# A nanobody against the hydrogenase maturation factor HypA

The target is HypA from the Terrabacteria group, possibly a single domain of the protein: MHELPITENILSIALKHAQAAGARRVTDIHIVLGKFSSIVDDSVQFYWDLISGGTICEGARLHFQRLTPRMRCQDCQHEFEVTGEIQPCPQCNSLNLTLLSGDEFYLESIEIER

The starting binder is a 123-residue nanobody: QVQLVESGGGLAKPGGSLRLSCVATGTLYSIDVMGWYRQAPGKDRELVAEIYKYGVRFYADSVKGRFTISRDDAKNAVYLQMSDLKSEDTAVYYCNIIDKDEDSDDDVEYDYWGQGTRVTVSS

Computed backbone of the complex, before any changes:
């Protein structure tokens, strides 16, 4: 679904940077996902296998890193990490929270052969 | 004048770890490539790892899976985290950068080297 356009964007970025570095082949792709991202690792892998054929990224190993979400309490401005279920602010017990991070999706790095 | 200052070398046991650091100072344009080379006694200098802008990394086969290169562009620094060290890793390690003047018509590159930091791995 929406994983296809995002996977296409990652492939495009990886190809651009690998070619600029004189790569013969891309061996590894490191992707960062926030834990609250709606992106599914297996869907990204599926589309990668489909669209990378015939490019220097074909057969590259995908590595996914999930980031721990961070929240801000809107009542006391305390910032904290969420390591499991959504919980009240640990400082003031408020449920009035906003998400600071944890829905990211981006290419972190690639490894190449030359 | 650009100067590369390496640190973090020393003596390690087999299976141990060291972290090499290299900081570039002086007037730089835009560092394109940062890397680590090494030279063991009686051998030619060899590429160990390099890192380009935008997170592209290359590792020699002999160190892949054991060494990790990273860079910090705010500090003009490159790092080599060496893990699972072996006696074969004993060498003088040299920092290298390639600085590019991207605003010049000819895309001029400047190649700089550090003085080296010794790594010794022995039981």
């Amino acid at each position: 679904m929406h994983e296809l356009p995002i996977t296409e964007n990652i492939l495009s970025i990886a190809l651009k940077h690998a070619q600029a570095a004189g790569a013969r082949r891309v061996t590894d792709i490191h992707i960062v996902l926030g834990k609250f991202s709606s992106i599914v690792d297996d869907s990204v892998q599926f589309y990668w296998d489909l669209i990378s054929g015939g490019t220097i990224c074909e057969g590259a190993r995908l590595h996914f890193q999930r980031l721990t979400p961070r929240m801000r309490c809107q009542d006391c401005q305390h910032e904290f990490e969420v390591t499991g279920e959504i919980q009240p602010c640990p400082q003031c017990n408020s449920l009035n929270l906003t998400l600071l991070s944890g829905d990211e999706f981006y290419l972190e790095s690639i490894e190449i052969e030359r | 004048q650009v100067q590369l200052v390496e640190s973090g070398g020393g003596l390690a046991k087999p299976g141990g770890s060291l972290r090499l650091s290299c900081v570039a100072t002086g007037t730089l344009y835009s560092i394109d490539v940062m890397g680590w080379y090494r030279q063991a006694p009686g051998k030619d200098r060899e590429l160990v790892a390099e890192i380009y802008k935008y997170g592209v990394r290359f590792y020699a086969d002999s160190v892949k899976g054991r060494f990790t290169i990273s860079r910090d562009d705010a500090k003009n620094a490159v790092y080599l985290q060496m893990s699972d060290l072996k006696s074969e890793d004993t060498a003088v390690y040299y920092c290298n950068i390639i600085d590019k003047d991207e605003d010049s018509d000819d895309d001029v590159e400047y190649d700089y080297w550090g003085q080296g930091t010794r790594v010794t791995v022995s039981s």

The site spans a HypA helix bearing H17 and A21, a strand from E108 to I112, and the loop residue R114. Numbering is sequential along each chain and follows no antibody scheme.

The nanobody engages mainly through CDR2. Its G55 and R57 pair with the target strand through backbone hydrogen bonds, while its V56 lies between strand and helix. Framework residue K64 hydrogen-bonds to target T27.

All structures and effects on binding here are computed predictions, not measurements. Each step mutates the baseline, the best design so far.

## Step 1: E102D

E102D is predicted to be neutral, and the baseline stands. Neither acid at this CDR3 position keeps a contact with HypA, so shortening the side chain has little to disturb.

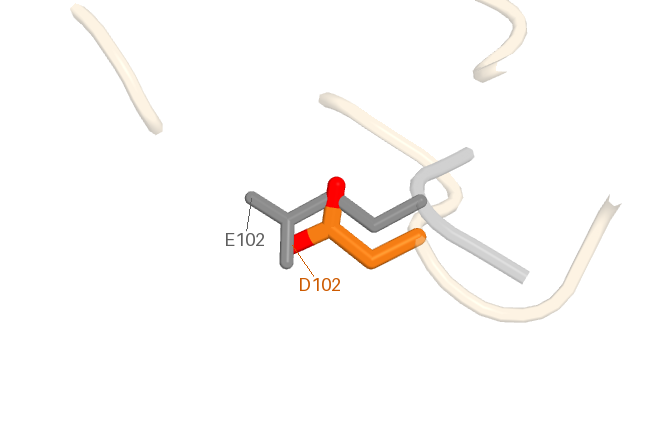
E102D, with the old side chain gray and the new one orange; target residues, blue in close-ups, are too distant to appear. Here and below, any dashes link polar atoms that lie close in one sampled model; the text counts only contacts that most of the models share.

## Step 2: E50Q

E50Q leaves predicted binding essentially unchanged and is not kept. A salt bridge from CDR2 to target R114 becomes a hydrogen bond, suggesting that an uncharged polar partner suffices for this arginine.

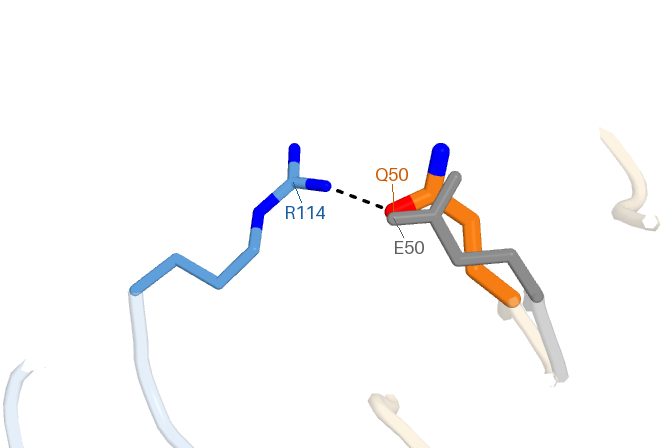
E50Q beside target R114.

## Step 3: Y52F

Y52F is predicted to be deleterious and is dropped. Binder Y52 rests against target A21 and hydrogen-bonds to R114. The variant cannot be placed reliably, but since only a hydroxyl is removed, polarity here probably matters.

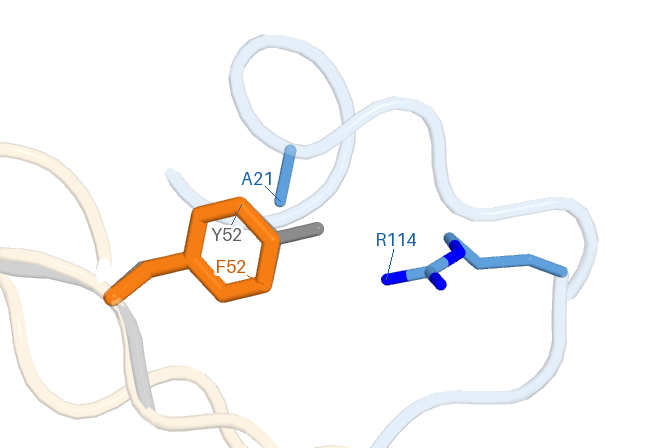
Y52F laid onto the baseline pose, with target A21 and R114.

## Step 4: V56Y

With V56Y, predicted binding is much weaker, so valine stays. It nestles among target H17, I110 and I112, where helix meets strand. A tyrosine ring is plausibly too large for that space, although the variant yields no dependable pose to confirm this.

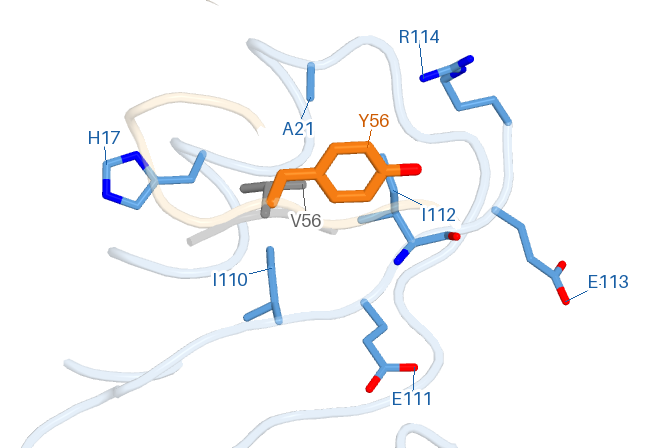
V56Y laid onto the baseline pose, amid target H17, A21 and I110 through R114.

## Step 5: Y54H/F58L/Y59F

Y54H/F58L/Y59F is predicted to be neutral and is not adopted. In the baseline, binder Y54 touches target H17, F58 lies against I112 and R114, and Y59 meets E111.

The variant docks differently: its H54 contacts target P5 and N9, L58 meets H17 and L107, and F59 meets Y106. The similar outcome therefore says little about whether the original arrangement tolerates these mutations.

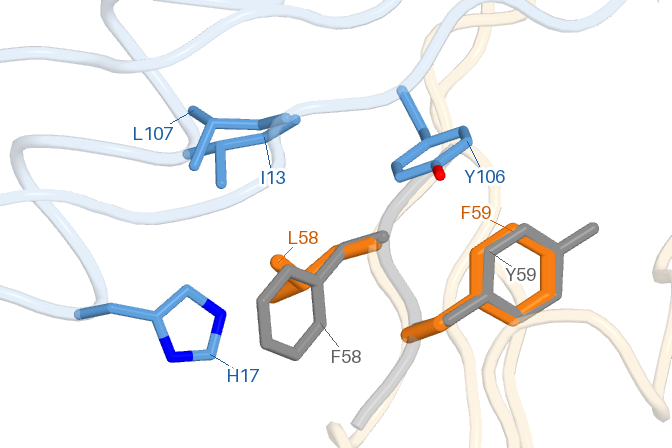
F58L and Y59F near target I13, H17, Y106 and L107, with the old binder laid onto the new pose.

## Step 6: Y54L/V56I/R57Y

The Y54L/V56I/R57Y variant is predicted to bind more weakly and is discarded. It removes the ring against target H17, enlarges the valine beside I110 and I112, and replaces the arginine that hydrogen-bonds to S109. No reliable pose emerges, and the individual effects cannot be separated.

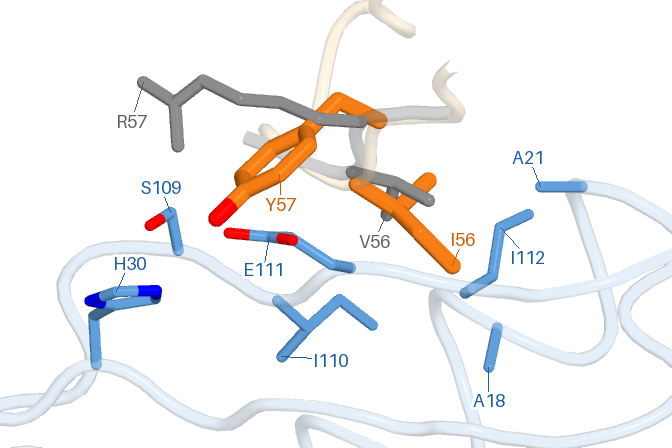
V56I and R57Y laid onto the baseline pose, near target A18, A21, H30 and S109 through I112.

## Step 7: Y54F/G55R/R57Y

Y54F/G55R/R57Y is predicted to be strongly deleterious, and the baseline holds. Binder G55 and R57 supply the backbone pairing with target I110 and I112. A long arginine in place of glycine might hinder that pairing, but the variant's placement is uncertain and either accompanying mutation could contribute.

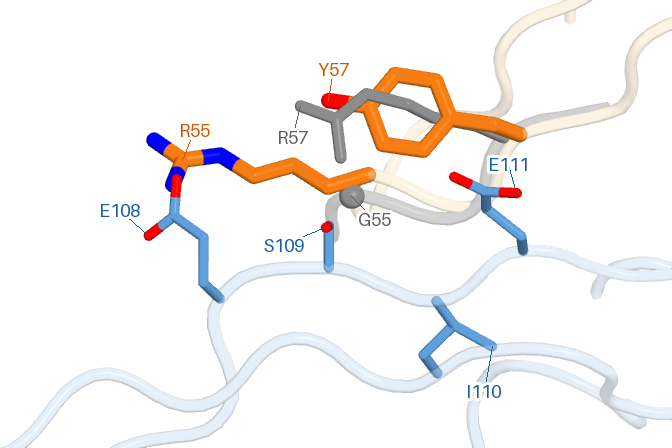
R57Y and G55R beside target E108, S109, I110 and E111.

## Step 8: R57I/F58A

Predicted binding is stronger with R57I/F58A, which becomes the baseline. Binder I57 gives up the hydrogen bond to target S109 but preserves the backbone pairing with I110 and I112. A58 only grazes target I112, where phenylalanine lay against both I112 and R114. Binder K64 also gains a salt bridge to target D28.

Isoleucine is β-branched and favors an extended backbone, which may suit the strand pairing. Neither mutation is tested alone, however.

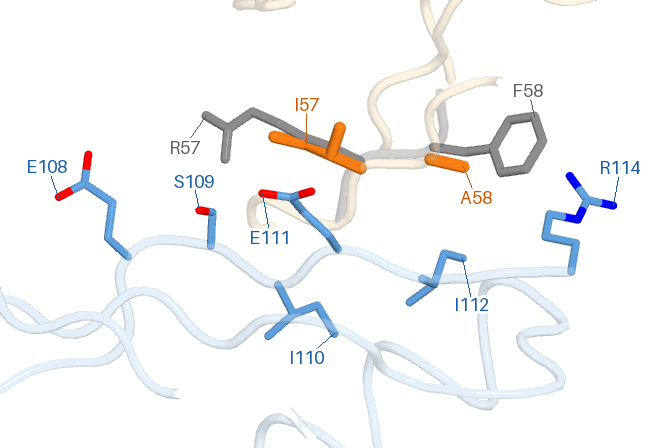
R57I/F58A alongside target E108 through I112 and R114.

## Step 9: G55P

G55P is predicted to be neutral, so glycine remains. Proline keeps the backbone hydrogen bond to target I110 and adds contact with S109. Binder Y52 gains a hydrogen bond to the backbone of target A21, and Y54 reaches I13 and L107. Glycine thus appears replaceable, though the added contacts bring no predicted gain.

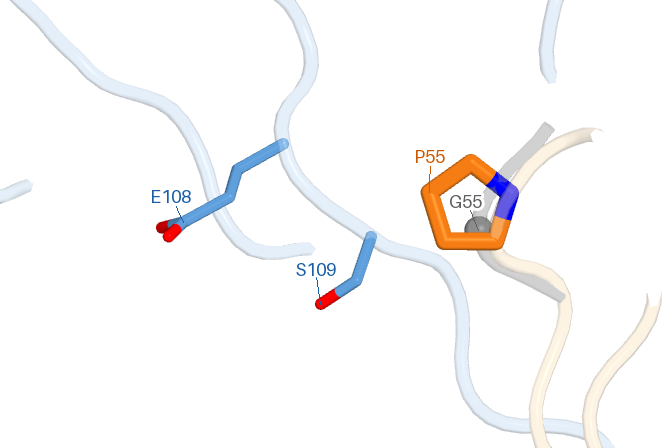
G55P next to target E108 and S109.

## Step 10: A58T/Y59D

The A58T/Y59D variant is predicted to bind far more weakly and is set aside. It has no trustworthy pose. In the baseline, binder Y59 lies against target E111, so aspartate would remove a packing surface and bring like charges together. That is a plausible cause, though threonine near target I112 may share the blame.

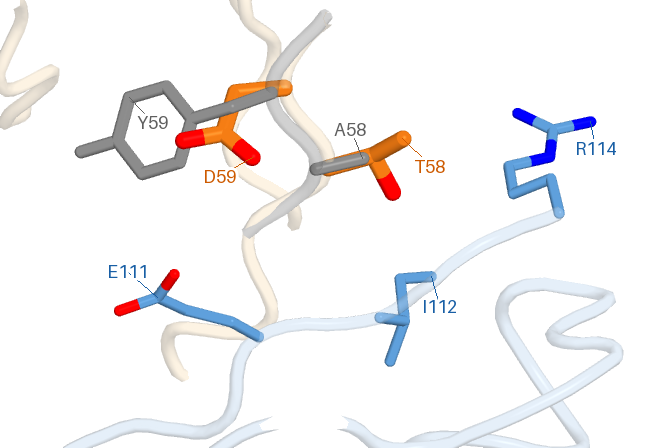
Y59D and A58T laid onto the baseline pose, with target E111, I112 and R114.

## Step 11: A58Y/I98K/E102D

A58Y/I98K/E102D is predicted to be beneficial, and all three mutations enter the baseline. Binder Y58 restores an aromatic face against target I112 and R114. Binder V56 gains contact with target A21, while K64 loses its salt bridge to D28.

The CDR3 residues K98 and D102 make no lasting contact with HypA. Tyrosine is therefore the most visible change at the interface, but an indirect contribution from CDR3 cannot be excluded.

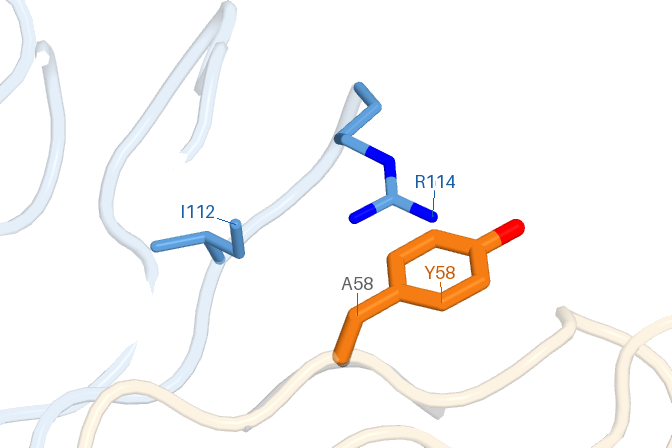
A58Y with target I112 and R114.

## Step 12: Y52D

The Y52D variant is predicted to bind more tightly and becomes the baseline. Aspartate merely brushes target A21, without the tyrosine's hydrogen bond to R114, and binder Y58 loses its packing against I112. These contacts do not explain the gain. A negative charge near target R114 may help, although no salt bridge from D52 appears.

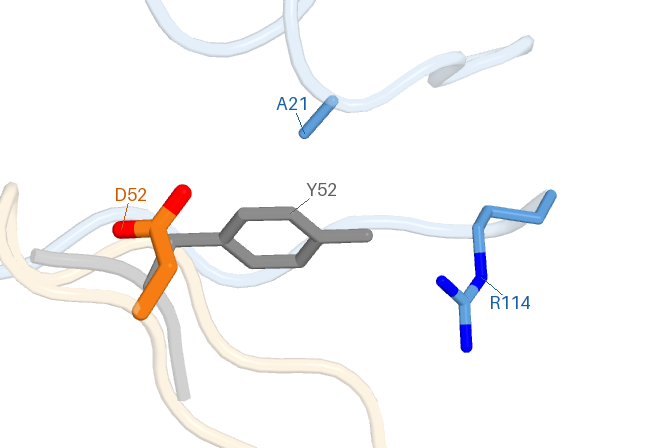
Y52D near target A21 and R114.

## Step 13: D52G/Y58W

D52G/Y58W is predicted to be deleterious and is not retained. The nanobody shifts to another pose. Its residue 58 leaves target R114 for I13, H17 and L107, while G52 only skims N9 and I13. Losing the acid, enlarging the ring, or both may disfavor the earlier arrangement.

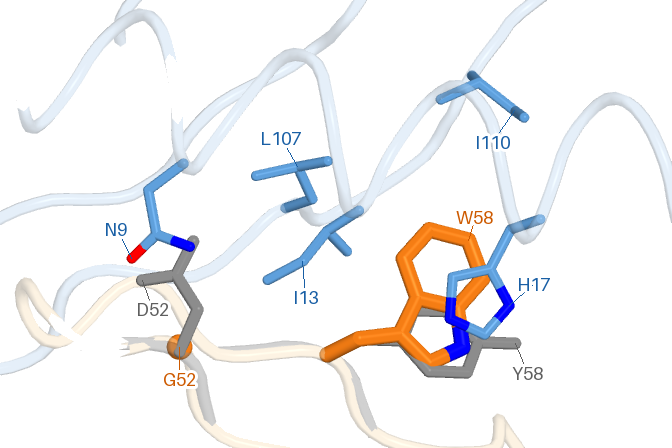
Y58W and D52G near target N9, I13, H17, L107 and I110, with the old binder laid onto the new pose.

## Step 14: D52I

Predicted binding is weaker with D52I, so aspartate stays. Isoleucine makes only glancing contact with target A21 and R114, and binder V56 loses its contact with A21. Together with Y52F, this suggests that position 52 prefers a polar group to a purely hydrocarbon side chain.

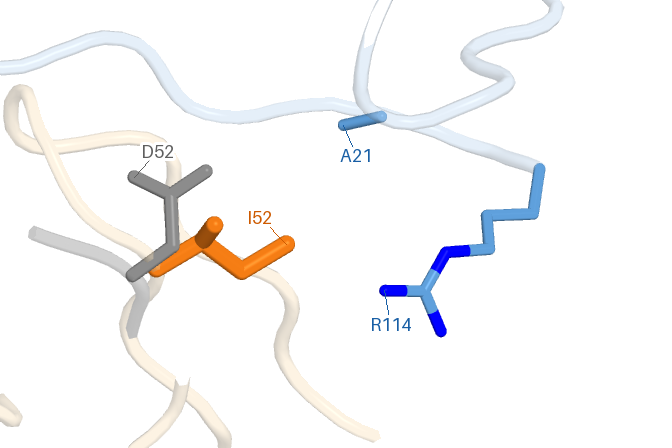
D52I near target A21 and R114.

## Step 15: E50M/G55K/Y58F

E50M/G55K/Y58F is predicted to be strongly deleterious and is rejected. Methionine offers target R114 neither the salt bridge of glutamate nor the hydrogen bond seen with glutamine. Lysine adds bulk and charge where the binder pairs with target I110, and the ring against R114 loses its hydroxyl. With no reliable pose, the cause remains unresolved.

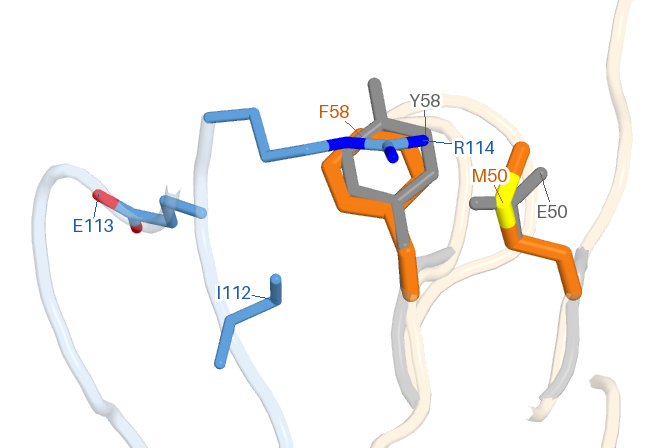
Y58F and E50M laid onto the baseline pose, with target I112, E113 and R114.

## Step 16: Y54F/I57M/Y58N

With Y54F/I57M/Y58N, predicted binding is much weaker, and the baseline is unchanged. Binder F54 still meets target H17, and M57 keeps the backbone pairing while touching S109 and E111. However, N58 scarcely reaches target I112 and R114, and binder V56 loses A21. Losing the ring at 58 or the β-branch at 57 could be costly, but neither is isolated.

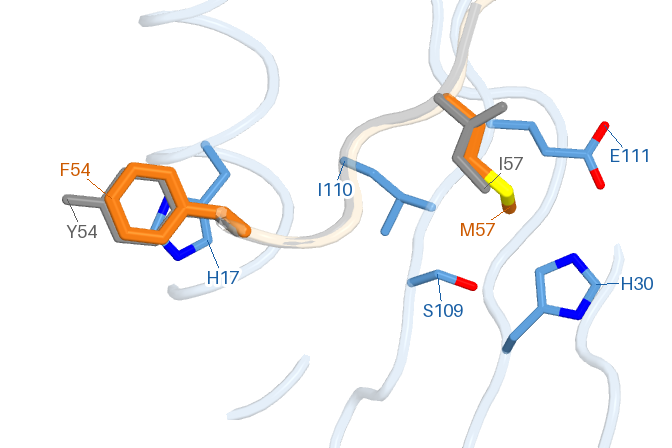
I57M and Y54F with target H17, H30 and S109 through E111.

## Step 17: I57R/Y58W/D102P

The I57R/Y58W/D102P variant is predicted to bind more weakly and is dropped. Binder R57 keeps the strand pairing and adds a salt bridge to target E108, W58 covers I112 and R114, and P102 has no steady partner. Binder V56 again loses target A21, which may signal a poorer fit against the helix despite the new salt bridge.

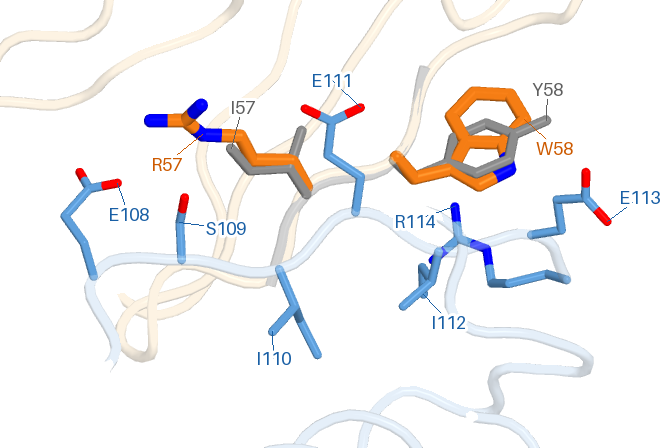
I57R and Y58W along target E108 through R114.

## Step 18: D52F/Y54D/V56L

D52F/Y54D/V56L is predicted to be strongly deleterious and is discarded. The pose changes, with binder residue 56 leaving target H17, A21 and I112 for N9, I10, I13, F105 and Y106. Binder F52 meets target N9 and I13, while D54 touches I6 and hydrogen-bonds to N9. All three mutated residues previously faced the helix around H17 and A21, so any could drive the shift.

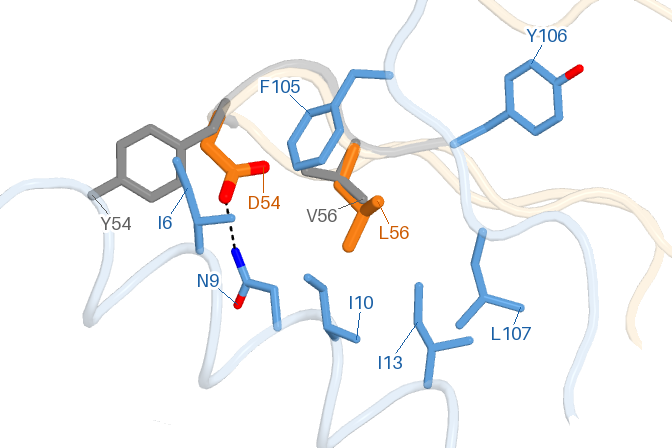
V56L and Y54D near target I6, N9, I10, I13 and F105 through L107, with the old binder laid onto the new pose.

## Step 19: S30N/V33I

S30N/V33I is predicted to be neutral and is not carried forward. These CDR1 positions make no persistent contact with HypA before or after mutation, which fits the lack of effect.

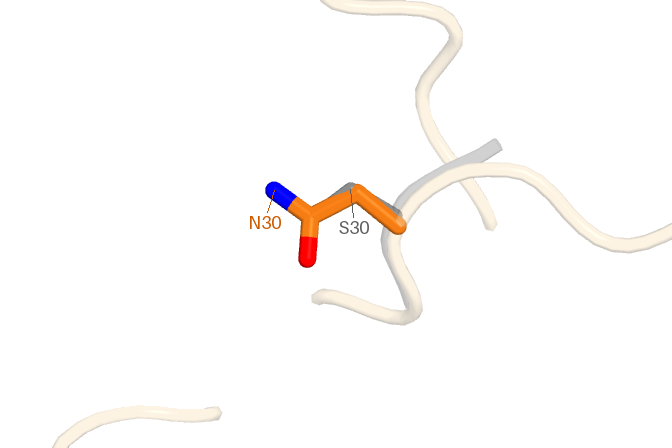
S30N, with no target residue near enough to be drawn.

## The final design

The best design is the baseline from step 12, carrying Y52D/R57I/F58Y/I98K/E102D relative to the start: QVQLVESGGGLAKPGGSLRLSCVATGTLYSIDVMGWYRQAPGKDRELVAEIDKYGVIYYADSVKGRFTISRDDAKNAVYLQMSDLKSEDTAVYYCNIKDKDDDSDDDVEYDYWGQGTRVTVSS

Its predicted binding is much stronger than that of the starting nanobody, and its modelled interface is moderately confident.

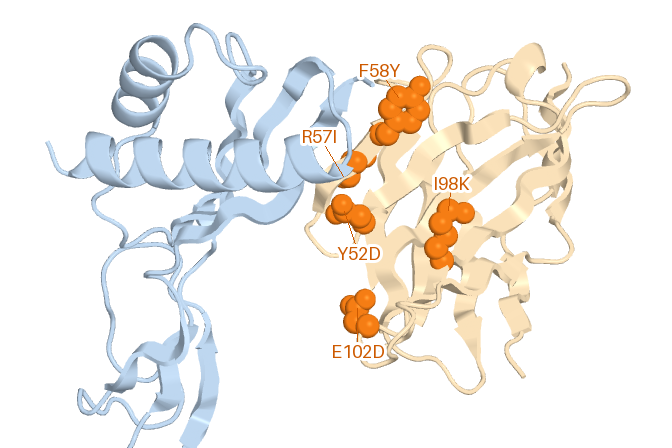
The final complex, with HypA pale blue, the nanobody pale orange and the side chains that differ from the start as orange spheres.

## What HypA wants from a binder

The predictions favor a CDR2 whose backbone at positions 55 and 57 pairs with target I110 and I112. Glycine or proline serves at 55, and the best designs carry isoleucine at 57. Between them, a compact valine at 56 fits against target H17, A21 and I112.

Around this core, the favored design has tyrosines at 54, 58 and 59, against target H17, R114 and E111 respectively, though none is tested alone. Polar residues are preferred nearby: glutamate or glutamine at 50 to engage target R114, and aspartate at 52.

The predictions argue against purely hydrophobic residues at 52 and a bulky ring at 56. On the less direct evidence of combined mutations, they also disfavor other enlargements at 56, long basic residues at 55, tryptophan at 58 and an acid at 59. Added contacts alone, even a salt bridge, do not ensure stronger predicted binding.